# Nanobody substitutions against a Sulfobacillus DUF86 protein

The target is a DUF86 domain-containing protein from Sulfobacillus.

Target sequence: MPKRDNVRTLTHIEEAVQRIKRWTERISHEEFLDDEIRQSAVIRQLEIIGEATGRLTVEFLRAYPNLPWNVMKSMRNLLIHGYDEVDIDMVWTTATTDIPQIHPPLQKLISEVRDG

Starting nanobody, numbered sequentially: EVQLVESGGGLVQPGGSLRLSCAASGFRFKRRRMSWVRQAPGKGLEWIGRISSKGIPNYNPSLKSLVTISRDNSKNTLYLQMNSLRAEDTATYYCARARGIGLFAPRDSLESLKYWGQGTTVTVSS

All structures and outcomes here are computed predictions, not measurements.

## G to Q at position 100, G to P at position 102

Q: In the binder's CDR3, G100 grazes target T93, and G102 grazes target M90, T93, T94 and D98. Is this pair of substitutions neutral for binding?

A: No, it is predicted to be detrimental, and the mutant has no reliable pose. Proline may strain the loop, but either substitution could be responsible. The starting design remains the template.

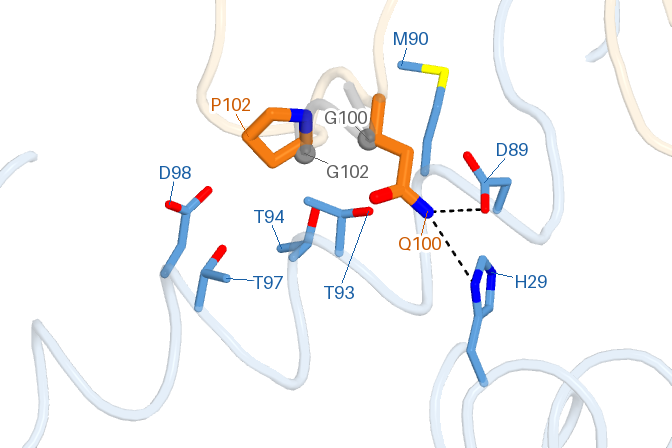
G to Q at position 100 and G to P at position 102 near target M90, T93 and D98, with old side chains gray, new ones orange and target residues blue. Here and below, any dashes link polar atoms that lie close in one sampled model; only those that persist from model to model count as bonds in the text.

## I to N at position 101, L to N at position 103

Q: Binder I101 brushes target M90 and T93. Binder L103 packs against target M75, L79 and V86, with backbone hydrogen bonds to T94 and D98. Would two asparagines hurt how the binder sticks?

A: Yes, they are predicted to hurt badly. No dependable pose emerges, perhaps because polar amides replace hydrophobic packing poorly. The template stays.

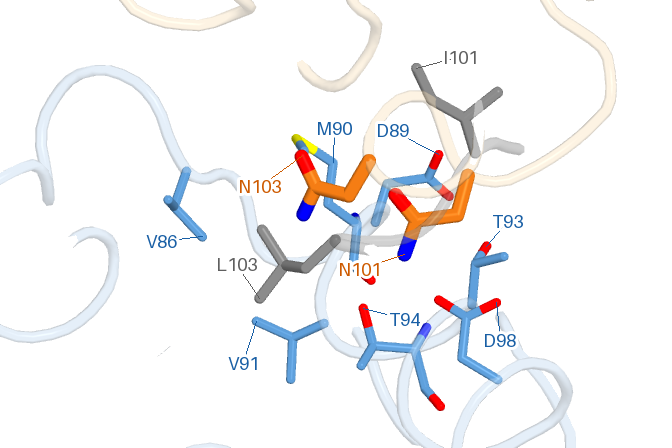
I to N at position 101 and L to N at position 103, overlaid on the template's pose near target V86, M90 and T94.

## I to N at position 101

Q: Binder I101 only skims target M90 and T93. In what direction, if any, would this substitution alone move binding?

A: Predicted binding stays about level. N101 skims the same residues, and binder R31 gains a salt bridge to target D34. This points to position 103 as the previous mutant's main problem. The substitution is not kept.

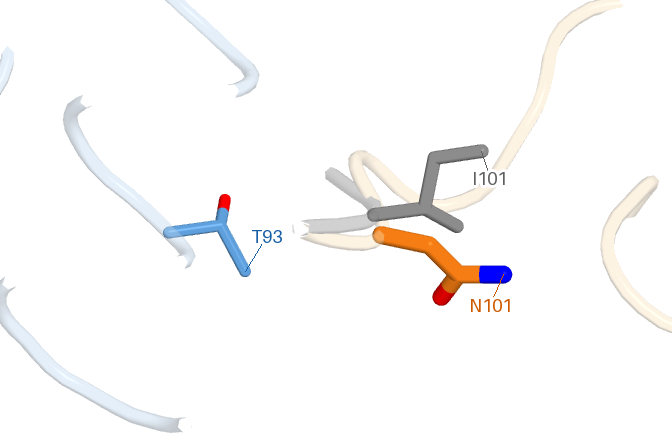
I to N at position 101 beside target T93.

## S to D at position 52

Q: Binder S52, in CDR2, lightly touches target D84. How does aspartate alter recognition?

A: Predicted recognition worsens, with no clear pose. Repulsion from target D84 and E85 is a likely cause. The template is unchanged.

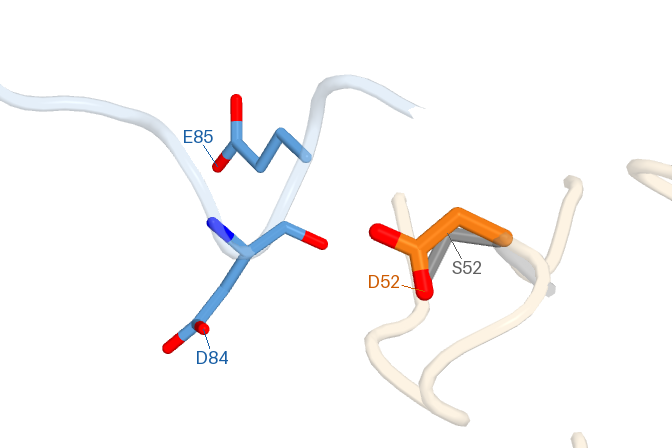
S to D at position 52, overlaid on the template's pose near target D84 and E85.

## G to Y at position 100, F to H at position 104

Q: Binder G100 grazes target T93, while binder F104 nestles among target P68, V71, M72, M75, T94, D98 and I102. Are these substitutions neutral?

A: No, they are predicted to be highly detrimental. The mutant cannot be placed reliably and is dropped. Histidine probably suits this largely hydrophobic pocket poorly, although the tyrosine may contribute.

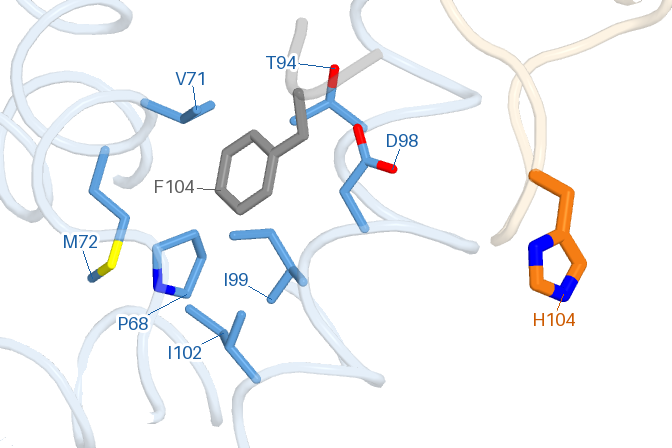
F to H at position 104, overlaid on the template's pose among target P68, V71, M72 and I102.

## R to K at position 31

Q: Binder R31, in CDR1, makes glancing contact with target L33 and D87. Would lysine hurt binding?

A: No, it is actually predicted to help. K31 packs against target L33 and hydrogen-bonds to its backbone, suggesting that the shorter side chain fits better. Binder S52 gains a hydrogen bond to the target's D84 backbone, and binder S53 bonds to target D87, while binder L103 loses packing against target T94. This mutant becomes the template.

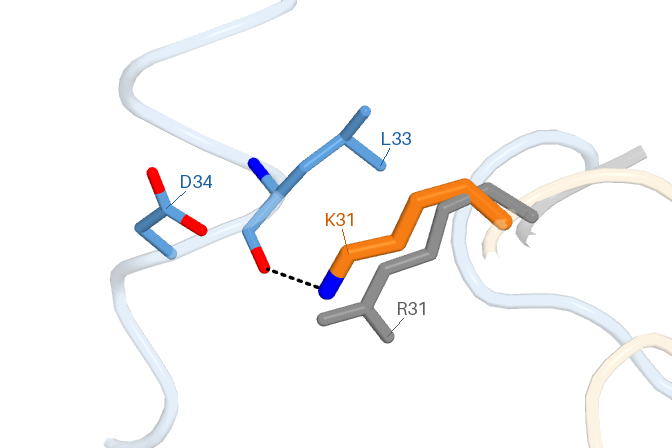
R to K at position 31 beside target L33 and D34.

## G to H at position 102

Q: Binder G102 sits lightly against target M90, T93, T94 and D98. Which way, if any, would histidine move binding?

A: Sharply downward, according to the prediction. No trustworthy pose results, possibly because the ring is too bulky so near the target helix. The template keeps G102.

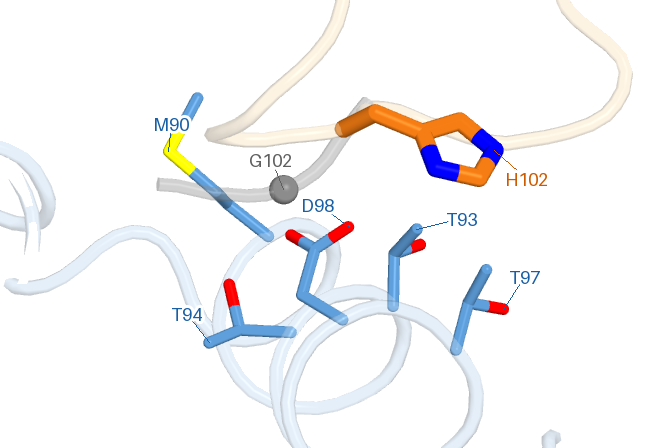
G to H at position 102 near target M90, T93, T94 and D98.

## R to F at position 32, G to L at position 100

Q: Binder R32 packs against target D89 and forms a salt bridge with it. Binder G100 grazes target D89 and T93. How do these substitutions alter recognition?

A: Predicted recognition improves. F32 loses the salt bridge but still touches D89, and both new side chains pack against target H29. Binder K54 also reaches target Y83. The added packing may outweigh the lost charge pair, though neither substitution is isolated. Both enter the template.

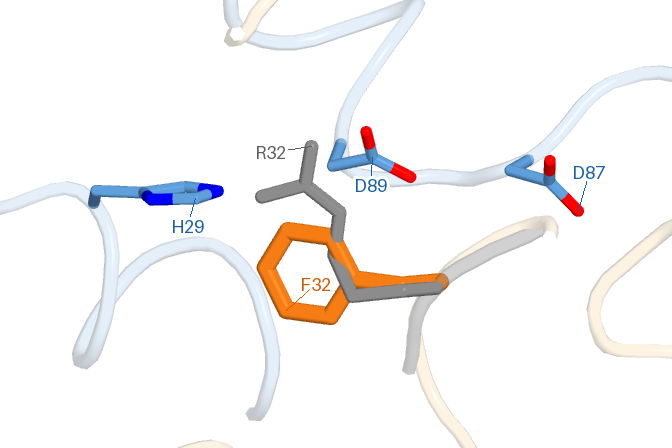
R to F at position 32 near target H29, D87 and D89.

## G to S at position 102

Q: Binder G102 still only brushes target M90, T93, T94 and D98. Is serine a neutral change?

A: No, it is predicted to be beneficial. S102 packs against target T93 and T94 and hydrogen-bonds to D98, so a small hydroxyl group seems to suit the space. Binder R33 and N58 gain hydrogen bonds to target E85. Some contacts lapse, including binder L100 with target H29 and binder L103's backbone bond to target D98. S102 joins the template.

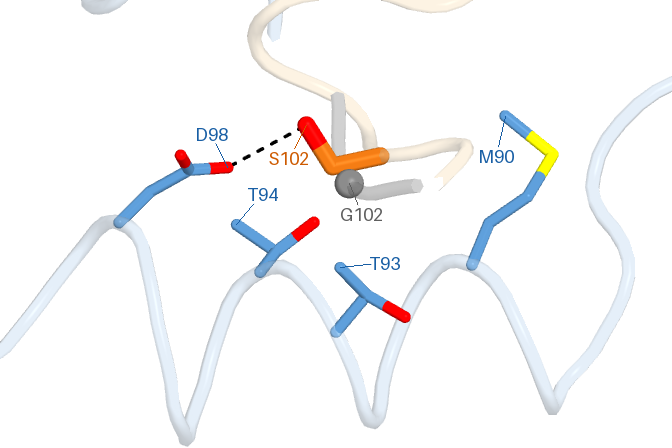
G to S at position 102 beside target T93, T94 and D98.

## S to M at position 102, P to A at position 106

Q: Binder S102 contacts target T93, T94 and D98, and binder P106 rests on target L78. Would these substitutions hurt binding?

A: Yes, a large loss is predicted, and the pose is uncertain. Methionine lacks the hydroxyl and may crowd the helix, while alanine may loosen the loop. Neither is kept.

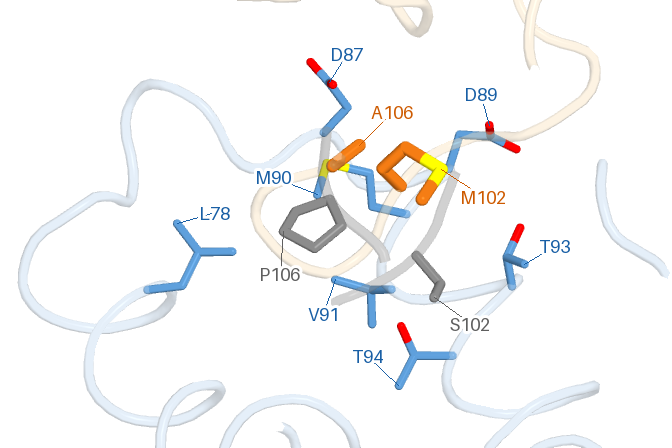
S to M at position 102 and P to A at position 106, overlaid on the template's pose near target L78, T93 and T94.

## F to L at position 104

Q: Binder F104 packs among target P68, V71, M72, M75, T94, D98 and I102. In what direction, if any, would leucine move binding?

A: Predicted binding falls steeply. L104 no longer packs against target P68, T94 or I102, and binder N58 loses its bond to target E85. Hydrophobicity alone seems insufficient without the ring's size and shape. F104 stays.

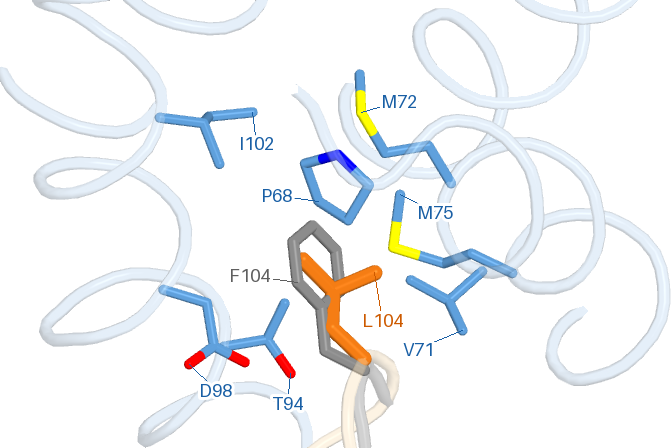
F to L at position 104 among target P68, V71, M72, M75 and I102.

## L to S at position 103

Q: Binder L103 lies against target M75, L78, L79, V86 and T94. How does serine alter recognition?

A: Predicted recognition worsens greatly, leaving no convincing pose. Serine is probably too small and polar for this hydrophobic patch. The template retains L103.

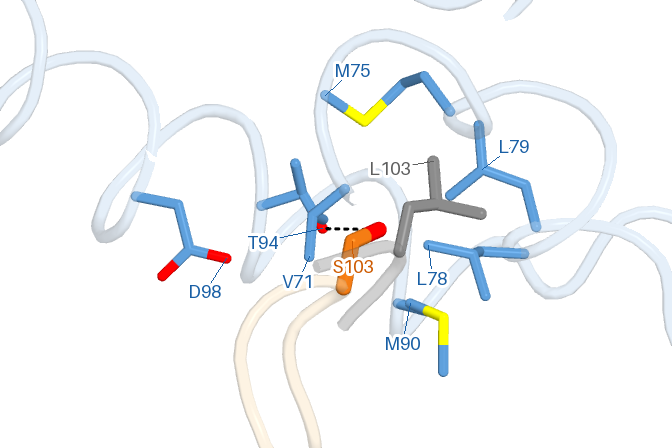
L to S at position 103 near target M75, L78 and L79.

## F to Y at position 32, R to A at position 33

Q: Binder F32 touches target H29 and D89. Binder R33 forms a salt bridge with target D87 and hydrogen-bonds to the E85 backbone. Is this pair of substitutions neutral?

A: No, it is predicted to be very detrimental. Y32 keeps the ring's contacts and adds target L33, but A33 offers only a backbone hydrogen bond to target D87. Binder S53 and K54 also lose contacts. The missing salt bridge is a plausible cause, though it is not tested alone. The template stands.

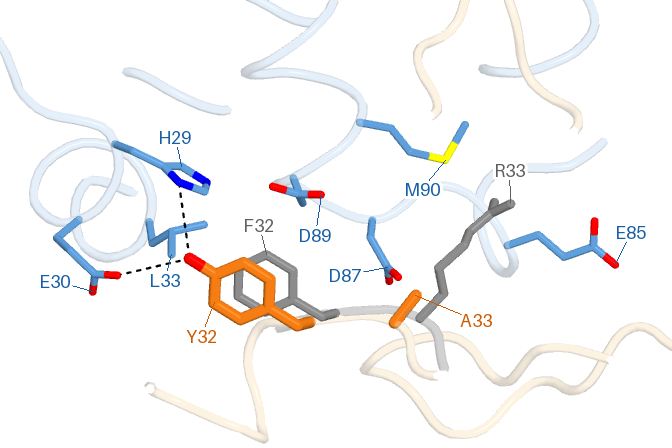
F to Y at position 32 and R to A at position 33 near target H29, L33, E85 and D87.

## I to K at position 56, L to G at position 100

Q: Binder I56, in CDR2, rests on target D84, and binder L100 now rests on target T93. Would these substitutions hurt how the binder sticks?

A: No, they are expected to help. K56 packs against target D84 and E85, while G100 merely grazes target T93. Binder R33 and L103 gain packing against target D87 and V91 respectively, and binder N58 loses its bond to target E85. Lysine plausibly complements the acidic surface, but glycine may contribute too. Both enter the template.

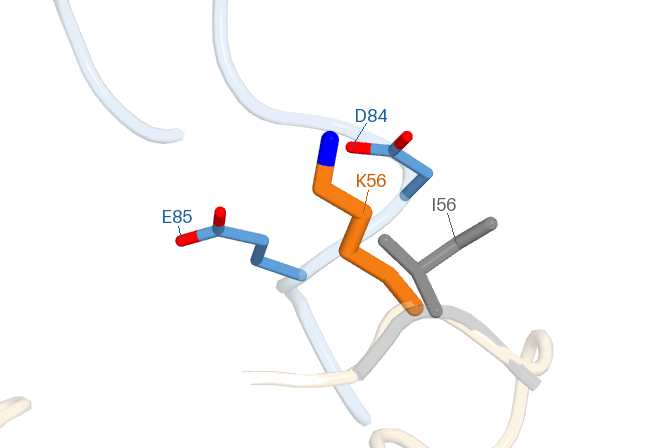
I to K at position 56 beside target D84 and E85.

## F to R at position 32, K to N at position 54

Q: Binder F32 now touches target H29, L33 and D89. Binder K54 packs against target D84 and hydrogen-bonds to the Y83 and V86 backbones. Which way, if any, would these substitutions move binding?

A: Far downward, by prediction. R32 regains the salt bridge to target D89 but gives up H29 and L33, and N54 scarcely reaches target D84. Binder S52, S53 and K56 also lose packing. A loosened CDR2 may be the cause, though the two effects cannot be separated. Neither substitution is kept.

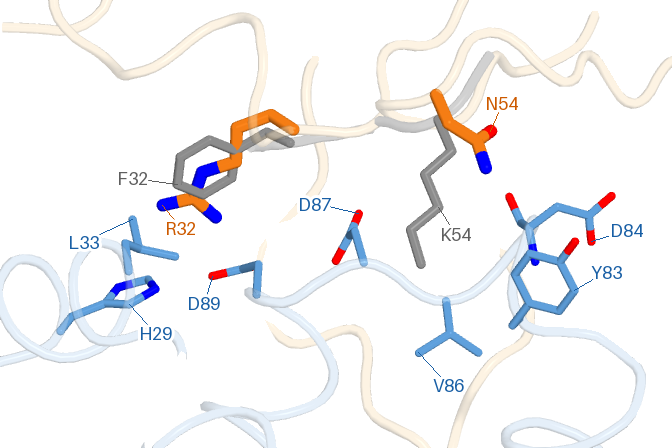
F to R at position 32 and K to N at position 54 near target H29, Y83, D84 and D89.

## What this target wants from a binder

The best design overall differs from the start by K31, F32, K56 and S102, and is predicted to bind far better, with a confidently modelled interface.

Final sequence: EVQLVESGGGLVQPGGSLRLSCAASGFRFKKFRMSWVRQAPGKGLEWIGRISSKGKPNYNPSLKSLVTISRDNSKNTLYLQMNSLRAEDTATYYCARARGISLFAPRDSLESLKYWGQGTTVTVSS

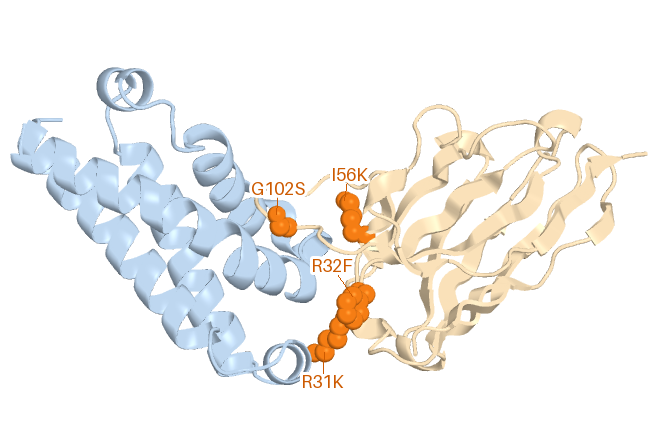
The final complex, with the target pale blue, the binder pale orange and side chains that differ from the start as orange spheres.

The predictions favor hydrophobic anchors in CDR3: leucine at 103 against target M75, L78, L79 and V86, and phenylalanine at 104 among target P68, V71, M72 and I102. Beside them, a small serine at 102 reaches target D98, while position 101 tolerates asparagine.

Along the target's acidic stretch from D84 to D87, they favor basic and small polar binder residues: R33, K54, K56, S52 and S53. Near target H29 and L33, they favor binder K31 and F32, with R28 forming salt bridges to target E30 and D34. Positions 32, 33, 54 and 56 are tested only in paired substitutions, so those preferences are less certain.

The predictions argue against bulk at 102, smaller or polar side chains at 103 and 104, negative charge at 52 and, more tentatively, removing the positive charges at 33 and 54.